# A helical minibinder against glycine cleavage system protein H

The binder covers a patch on glycine cleavage system protein H, from a Gammaproteobacteria bacterium, made of a short helix, its flanking loops, a few strand residues and an acidic loop. The surface offers exposed backbone and small polar side chains around a tryptophan. All structures and binding effects described here are computed, not measured.

Target sequence: MPDRHSWLPSDRVYDSESYLWVKSEPDTEYLQVGIGSPAVESLGELAYLTLAEPGSQVVRGQSVGSMEAAKMTGDIVSPVSGTIVNRNESALENPRMVSTDPYGAGWLLAIEPLSWTTESSQLHDSDSLFELLPVDLRGQHNDA

Starting binder, 63 residues in two helices: SELERYIKKFENKLKQFEVLIEMFEEAKKSGSIELFKNFVRGSKVWLKLFSNFLKKFEKFLNQ

This is the structural model for those sequences.
């Protein structure tokens, strides 16, 4: 099992219901969004991925895509409101990269946020998210 | 126009800043460390986004 900091990096924030992560994109006015390791573990290896097109306006809580994996399917629910300015075309062509490198090359969307300061209080840093996880899942990644 | 788009984006950044002021006042009123942490986190990201927006706007103004 990877240690807690590899499993939930501290350089980004997380939605506690979907386990998507949000991080500022370097040198831009955008936020990157991707899937966190707890969700990857629940889904298994992704076989199919859809993502809303650049230019789409979205609100926090709105479905912006879907994932299909061996264990289940699920909607990608945006953790922030704004305009999708980019999506990861490489991930659309090879969804497995989302499973193998979810915090790097497996990013999903870049969003120009409309309401970041309002919505940021609804997201969690890695330590706070870790404390919200089910006890059995925390035990797998706790105190290495 | 492109200038009008920049003005609207700038106005949105200012509205977001007003929210930060409200978050600070609420944290101060409550004395909650968690609310102060939320304020700091929201502010740090907003500053990064605003700074990068200003760089982009400046380039537009100088072309």
């Amino acid at each position: 099992m990877p240690d807690r900091h590899s499993w939930l990096p501290s350089d980004r924030v997380y939605d506690s219901e979907s386990y998507l992560w949000v991080k500022s994109e370097p040198d831009t006015e955008y936020l990157q969004v991707g899937i966190g390791s707890p969700a990857v573990e629940s889904l298994g290896e992704l076989a199919y991925l859809t993502l809303a097109e650049p230019g789409s306006q979205v609100v926090r809580g709105q479905s912006v895509g879907s994932m299909e994996a061996a264990k289940m399917t699920g909607d990608i629910v945006s953790p922030v409101s704004g305009t999708i300015v980019n999506r990861n075309e490489s991930a659309l062509e090879n969804p497995r990269m989302v499973s193998t490198d979810p915090y790097g090359a497996g990013w999903l969307l870049a969003i120009e946020p409309l309401s970041w300061t309002t919505e940021s209080s609804q997201l969690h840093d890695s330590d706070s998210l870790f404390e919200l996880l089910p006890v059995d899942l925390r035990g797998q990644h706790n105190d290495a | 126009s492109e200038l009008e788009r920049y003005i609207k984006k700038f106005e949105n950044k200012l509205k977001q800043f007003e929210v930060l002021i409200e978050m600070f006042e609420e944290a101060k009123k409550s004395g909650s460390i968690e609310l102060f942490k939320n304020f700091v986190r929201g502010s740090k990201v907003w500053l990064k986004l605003f700074s990068n927006f200003l760089k982009k706007f400046e380039k537009f103004l100088n072309q």

## Step 1: L20V

Binder Leu20, on helix 1, rests against Thr117 in the target's short helix. Valine is predicted to destabilize the complex severely. No reliable pose emerges, perhaps because the shorter, branched side chain reaches less far and suits a helix less well. Leucine stays.

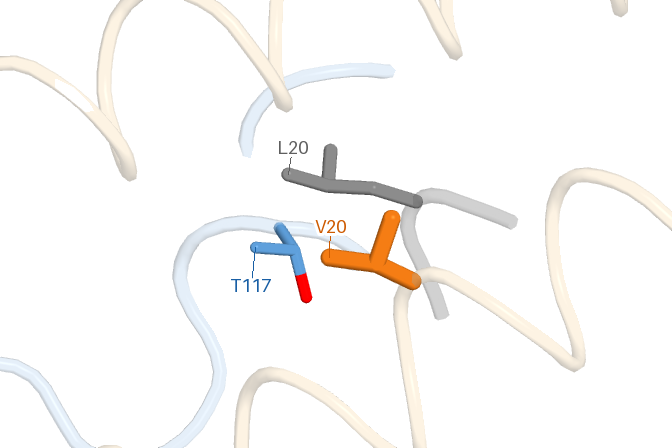
L20V beside target Thr117, with the old side chain gray, the new one orange and target residues blue. Throughout, dashed lines are the polar contacts of just the one model drawn; the text counts only contacts that most of the models share.

## Step 2: K56E

Binder Lys56, on helix 2, forms a salt bridge with target Glu29 and a hydrogen bond with target Tyr30. With glutamate, the modelled interaction gets much weaker. Placement becomes uncertain, probably because the acidic loop repels the new charge, and lysine is retained.

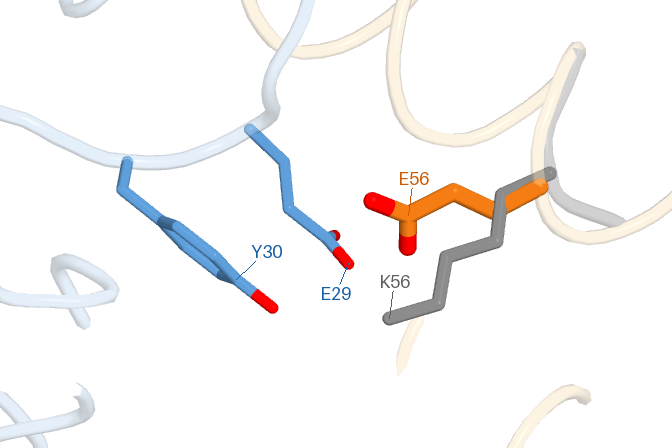
K56E laid onto the earlier pose, with target Glu29 and Tyr30.

## Step 3: K13Y

Binder Lys13 also pairs with target Glu29, from helix 1. Tyrosine is predicted to strengthen binding greatly, giving the best design so far. The ring only grazes Glu29, while binder Gln16 gains a hydrogen bond to the backbone of target Thr117 and binder Phe53 eases off Glu29. These small shifts do not readily explain so large a gain.

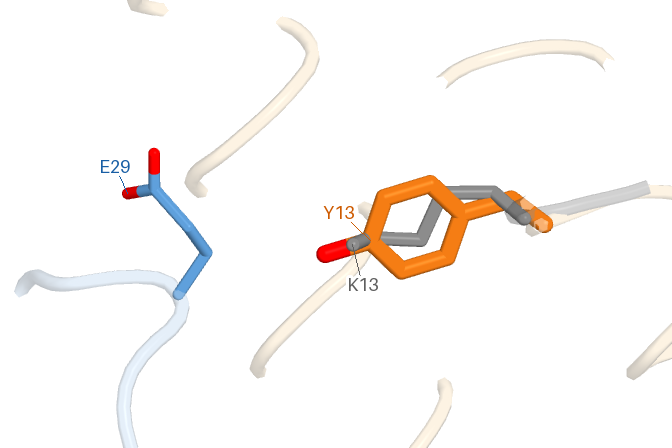
K13Y beside target Glu29.

## Step 4: K9A/R41F/F53T

Binder Lys9 pairs with target Glu112, and binder Phe53 brushes target Glu29. Binder Arg41 lies against target Val13 and hydrogen-bonds to the target backbone at Ser120 and Leu123. The variant is expected to be a much weaker binder and is dropped. It has no dependable pose; losing the two basic side chains is a plausible cause, though no substitution is isolated.

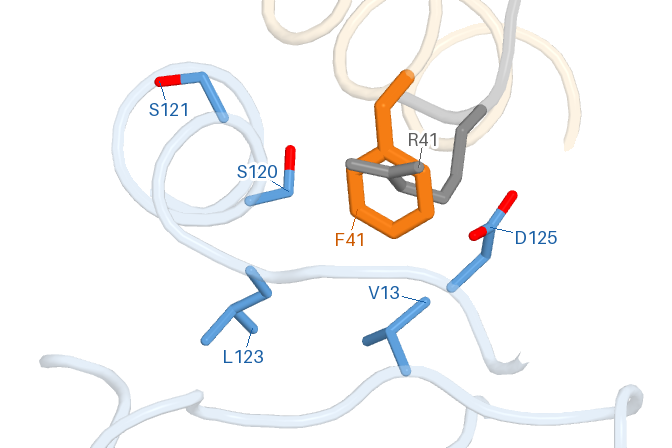
R41F among target Val13, Ser120, Leu123 and Asp125.

## Step 5: N12Q/V45I/N52R

Binder Asn12 and Asn52 hydrogen-bond to the target backbone at Leu114 and Thr28 respectively, and binder Val45 touches target Trp116. Together the substitutions are predicted to weaken binding sharply, so none is kept. The pose is unresolved, possibly because larger side chains fit poorly where the chains approach closely.

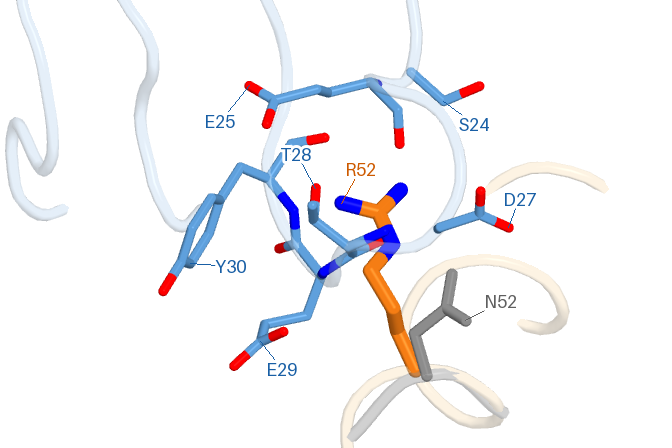
N52R laid onto the earlier pose, near target Asp27, Thr28 and Glu29.

## Step 6: G42D

Binder Gly42, on helix 2, hydrogen-bonds through its backbone to target Trp116. The modelled interaction gets weaker with aspartate, and glycine stays. Asp42 keeps that bond and adds one to target Ser120, but binder Asn38 leaves target Ser121 and binder Gln16 loses its recently gained bond. Accommodating a carboxylate may cost more than it returns here.

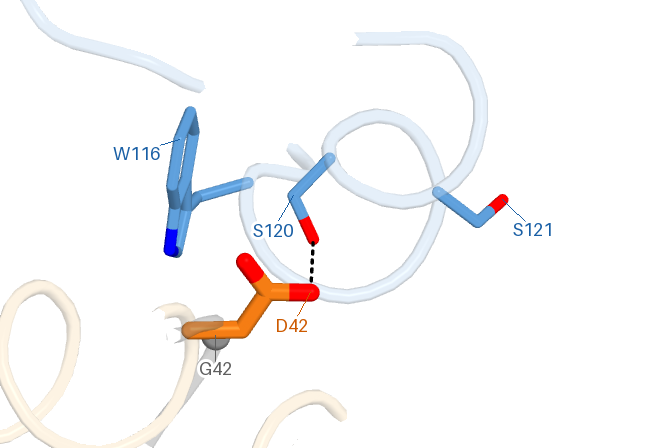
G42D with target Trp116, Ser120 and Ser121.

## Step 7: W46H/L49K

Binder Trp46 leans on target Thr117, while binder Leu49 nestles among target Glu29, Tyr30, Leu31 and Pro113. The pair is predicted to destabilize the complex greatly and is discarded. No convincing pose remains. Burying a lysine is a likely penalty, although the smaller ring at 46 may contribute.

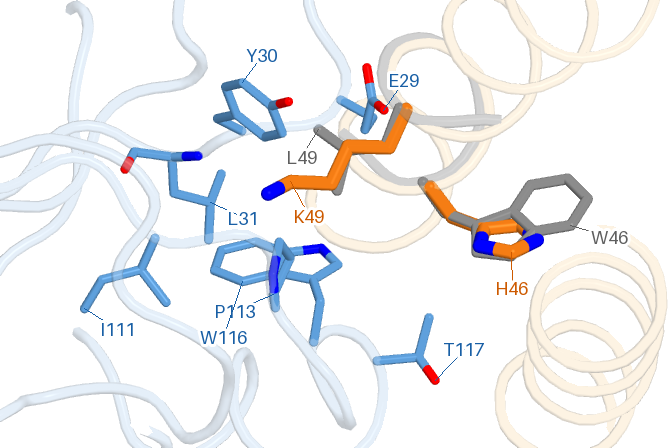
W46H/L49K laid onto the earlier pose, with target Leu31, Pro113, Trp116 and Thr117.

## Step 8: V45L

Binder Val45 sits against target Trp116. Leucine is expected to make a far weaker binder, so valine remains. The variant cannot be placed reliably, which, alongside the isoleucine in step 5, suggests little room for an extra carbon.

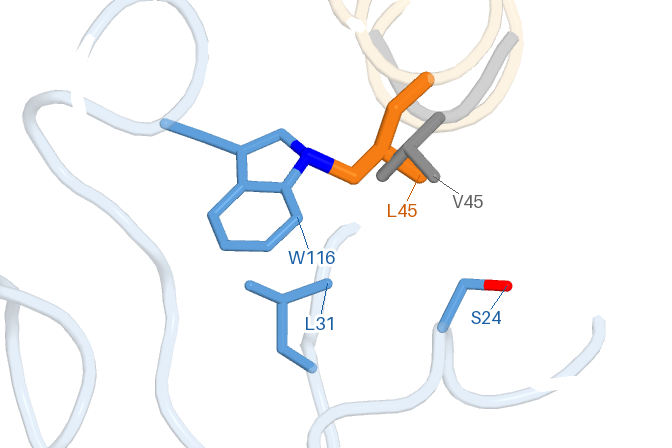
V45L with target Ser24, Leu31 and Trp116.

## Step 9: N38T/W46Y

On binder helix 2, Asn38 touches target Ser121 and Trp46 touches target Thr117. This pair is predicted to stabilize the complex and joins K13Y in the best design so far. Both new residues keep those partners. Binder Arg41 gains a salt bridge to target Asp125 and binder Gln16 meets target Ser115, while binder Leu49 leaves target Pro113. A smaller ring might let the helix settle differently, but the credit cannot be divided.

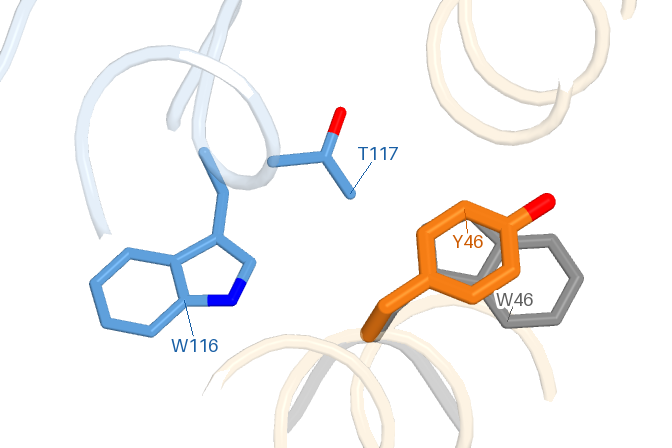
W46Y beside target Trp116 and Thr117.

## Step 10: G42D

In this new background, binder Gly42 still makes its backbone bond to target Trp116. Aspartate is predicted to weaken binding and is not adopted. It again bonds to target Ser120, but the binder loses links from Gln16, Thr38 and Arg41 to target Leu114, Ser121 and Asp125 respectively. The local gain seems to disturb the wider fit.

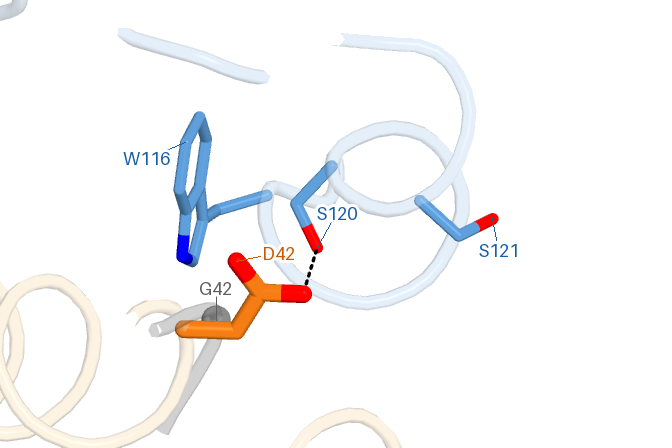
G42D near target Trp116, Ser120 and Ser121.

## Step 11: E26K/T38K/Y46W

Binder Glu26 has no steady partner on the target, while binder Thr38 and Tyr46 touch target Ser121 and Thr117. The modelled interaction gets weaker, and the set is left behind. Lys38 adds a hydrogen bond to the Ser121 backbone, Trp46 still meets Thr117 and Lys26 stays free, so the contacts do not explain the decline.

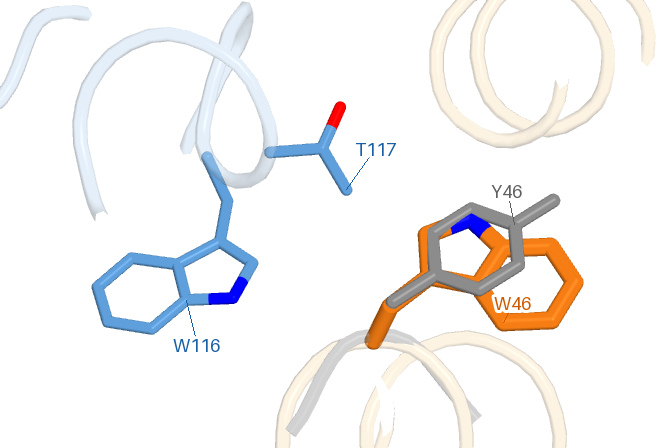
Y46W beside target Trp116 and Thr117.

## Step 12: N12Q/Y13H/L49A

Binder Asn12 bonds to the backbone of target Leu114, binder Tyr13 skims target Glu29, and binder Leu49 contacts target Glu29, Tyr30, Leu31 and Trp116. A much weaker binder is expected, and nothing carries forward. There is no trustworthy pose. Alanine probably leaves a cavity, though N12Q also featured in step 5.

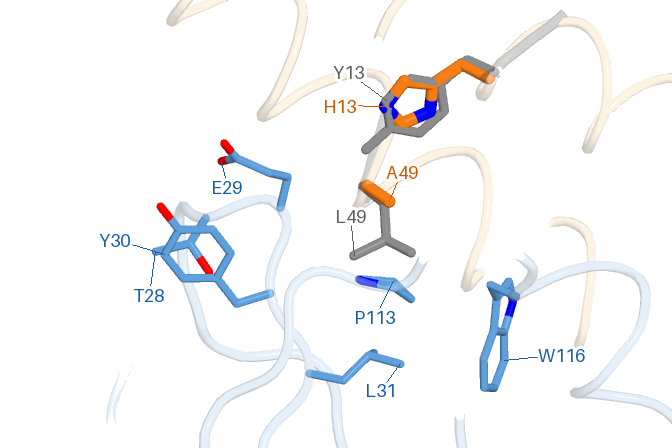
Y13H/L49A laid onto the earlier pose, with target Glu29, Tyr30, Leu31 and Trp116.

## Step 13: K9R/Y13F/Q16F

Along binder helix 1, Lys9 pairs with target Glu112, Tyr13 grazes target Glu29, and Gln16 hydrogen-bonds to the target backbone at Leu114, Trp116 and Thr117. The combination is predicted to destabilize the complex severely and is rejected. Its placement is uncertain. Phenylalanine cannot reproduce the glutamine's side-chain bonds, a likely but unisolated cause.

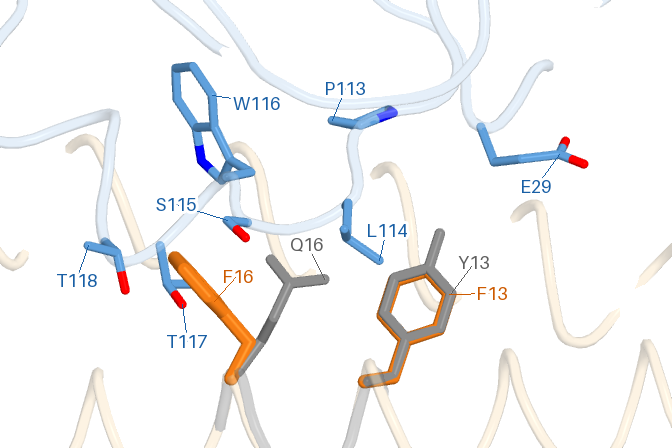
Y13F/Q16F laid onto the earlier pose, with target Glu29, Leu114, Trp116 and Thr117.

## Step 14: M23S/R41L/N52D

Binder Met23 lightly touches target Thr117 and Ser120; binder Arg41 engages target Val13, Leu123 and Asp125; binder Asn52 lies against target Asp27 and Thr28. The modelled interaction gets far weaker, so all three stay as they were. No clear pose is found. Removing a positive charge and adding a negative one, each near a target aspartate, may both hurt.

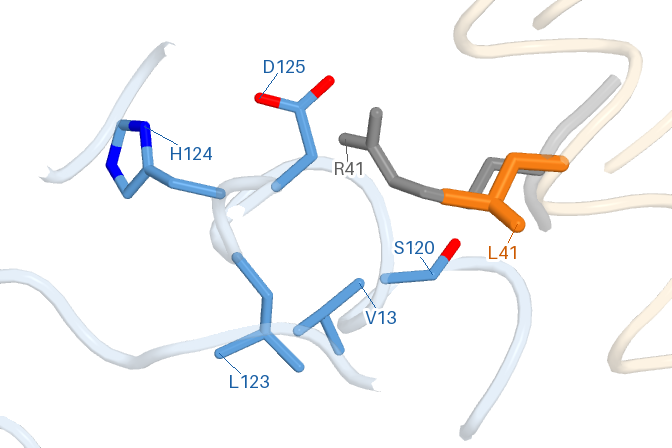
R41L laid onto the earlier pose, with target Val13, Leu123 and Asp125.

## Step 15: Q16M/N52S

Binder Gln16 and Asn52 both hold target backbone, around the short helix and at Thr28 respectively. Replacing them is predicted to weaken binding greatly, and both are retained. The variant has no settled pose, plausibly because methionine lacks the amide and serine has less reach.

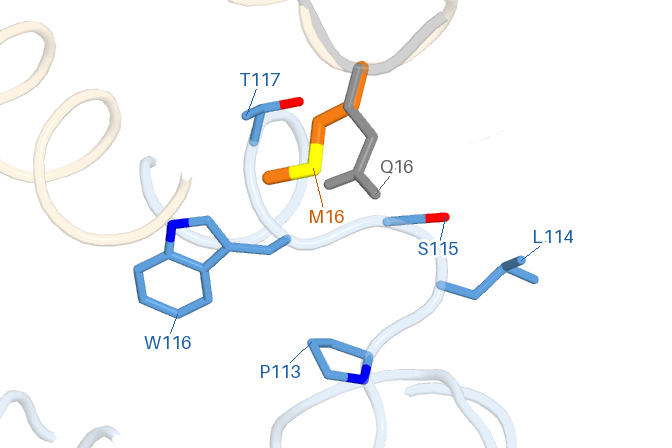
Q16M laid onto the earlier pose, with target Leu114, Ser115, Trp116 and Thr117.

## Step 16: Q16N/F53Y

Besides bonding to backbone, binder Gln16 rests on target Ser115 and Thr117, while binder Phe53 just reaches target Glu29. The variant is expected to be a weaker binder and is set aside. Asn16 preserves the backbone bonds and adds a bond to Thr117, and Tyr53 presses on Glu29. However, binder Leu49 loses target Tyr30 and Trp116, so the cost may lie in shifted packing.

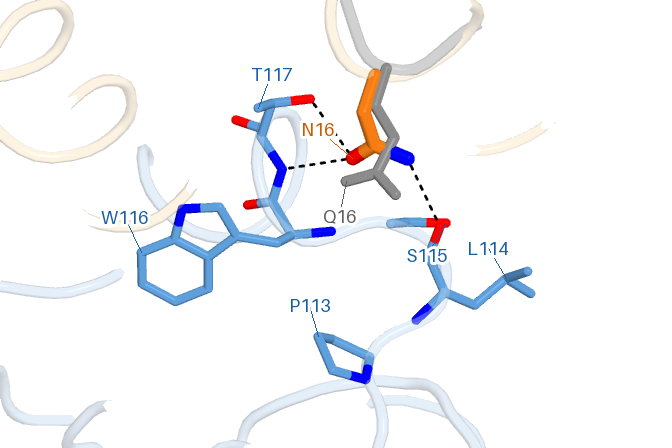
Q16N with target Leu114, Ser115, Trp116 and Thr117.

## Step 17: M23R/E34S/G42D

Binder Met23 brushes target Thr117 and Ser120, binder Glu34 makes no lasting target contact, and binder Gly42 bonds to target Trp116. The trio is predicted to stabilize the complex and is kept. Arg23 hydrogen-bonds to Ser120 and the Thr117 backbone and lies against target Ser121. Asp42 keeps the backbone bond, touches Trp116 and bonds to Ser120, while Ser34 stays free. Since G42D alone was unfavorable twice, its companions probably make the difference, perhaps with arginine offsetting the nearby carboxylate.

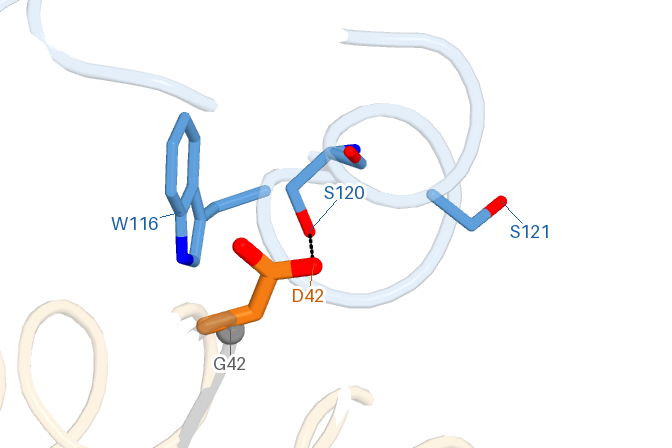
G42D against target Trp116, Ser120 and Ser121.

## The design with K13Y/M23R/E34S/N38T/G42D/W46Y

The best design overall comes from step 17. Its interface is modelled with confidence, and it is expected to be a much stronger binder than the starting design.

Final sequence: SELERYIKKFENYLKQFEVLIERFEEAKKSGSISLFKTFVRDSKVYLKLFSNFLKKFEKFLNQ

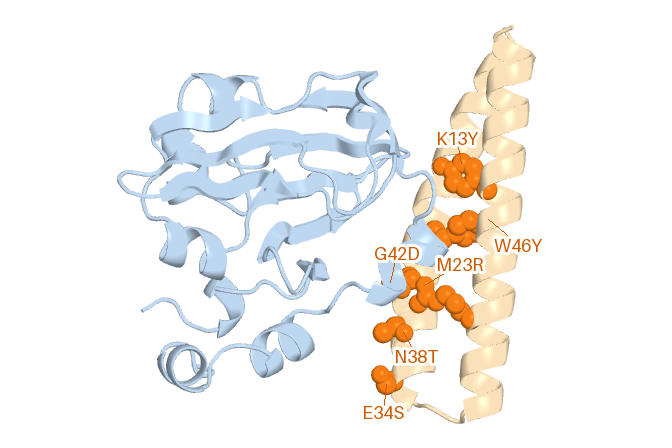
The final complex, with the target pale blue, the binder pale orange and side chains that differ from the start as orange spheres.

## What this target wants

The predictions favor amides that meet exposed target backbone: binder Asn12, Gln16 and Asn52. They also favor closely fitted nonpolar side chains, with binder Leu20 on target Thr117, binder Val45 on target Trp116 and binder Leu49 on target Leu31 and Trp116. An aromatic residue at binder position 46 adds cover over Thr117.

Around these, the models prefer positive charge at binder positions 9, 41 and 56, facing an acidic surface, yet tyrosine clearly outperforms a salt-bridging lysine at 13. Aspartate at binder position 42 is favored only alongside M23R/E34S.

The clearest things to avoid in the binder, from single substitutions, are shortening Leu20, enlarging Val45, reversing the charge of Lys56 and adding Asp42 alone. Combined substitutions also argue, less directly, against removing the amide at 16, making 41 nonpolar, or making 49 small or charged.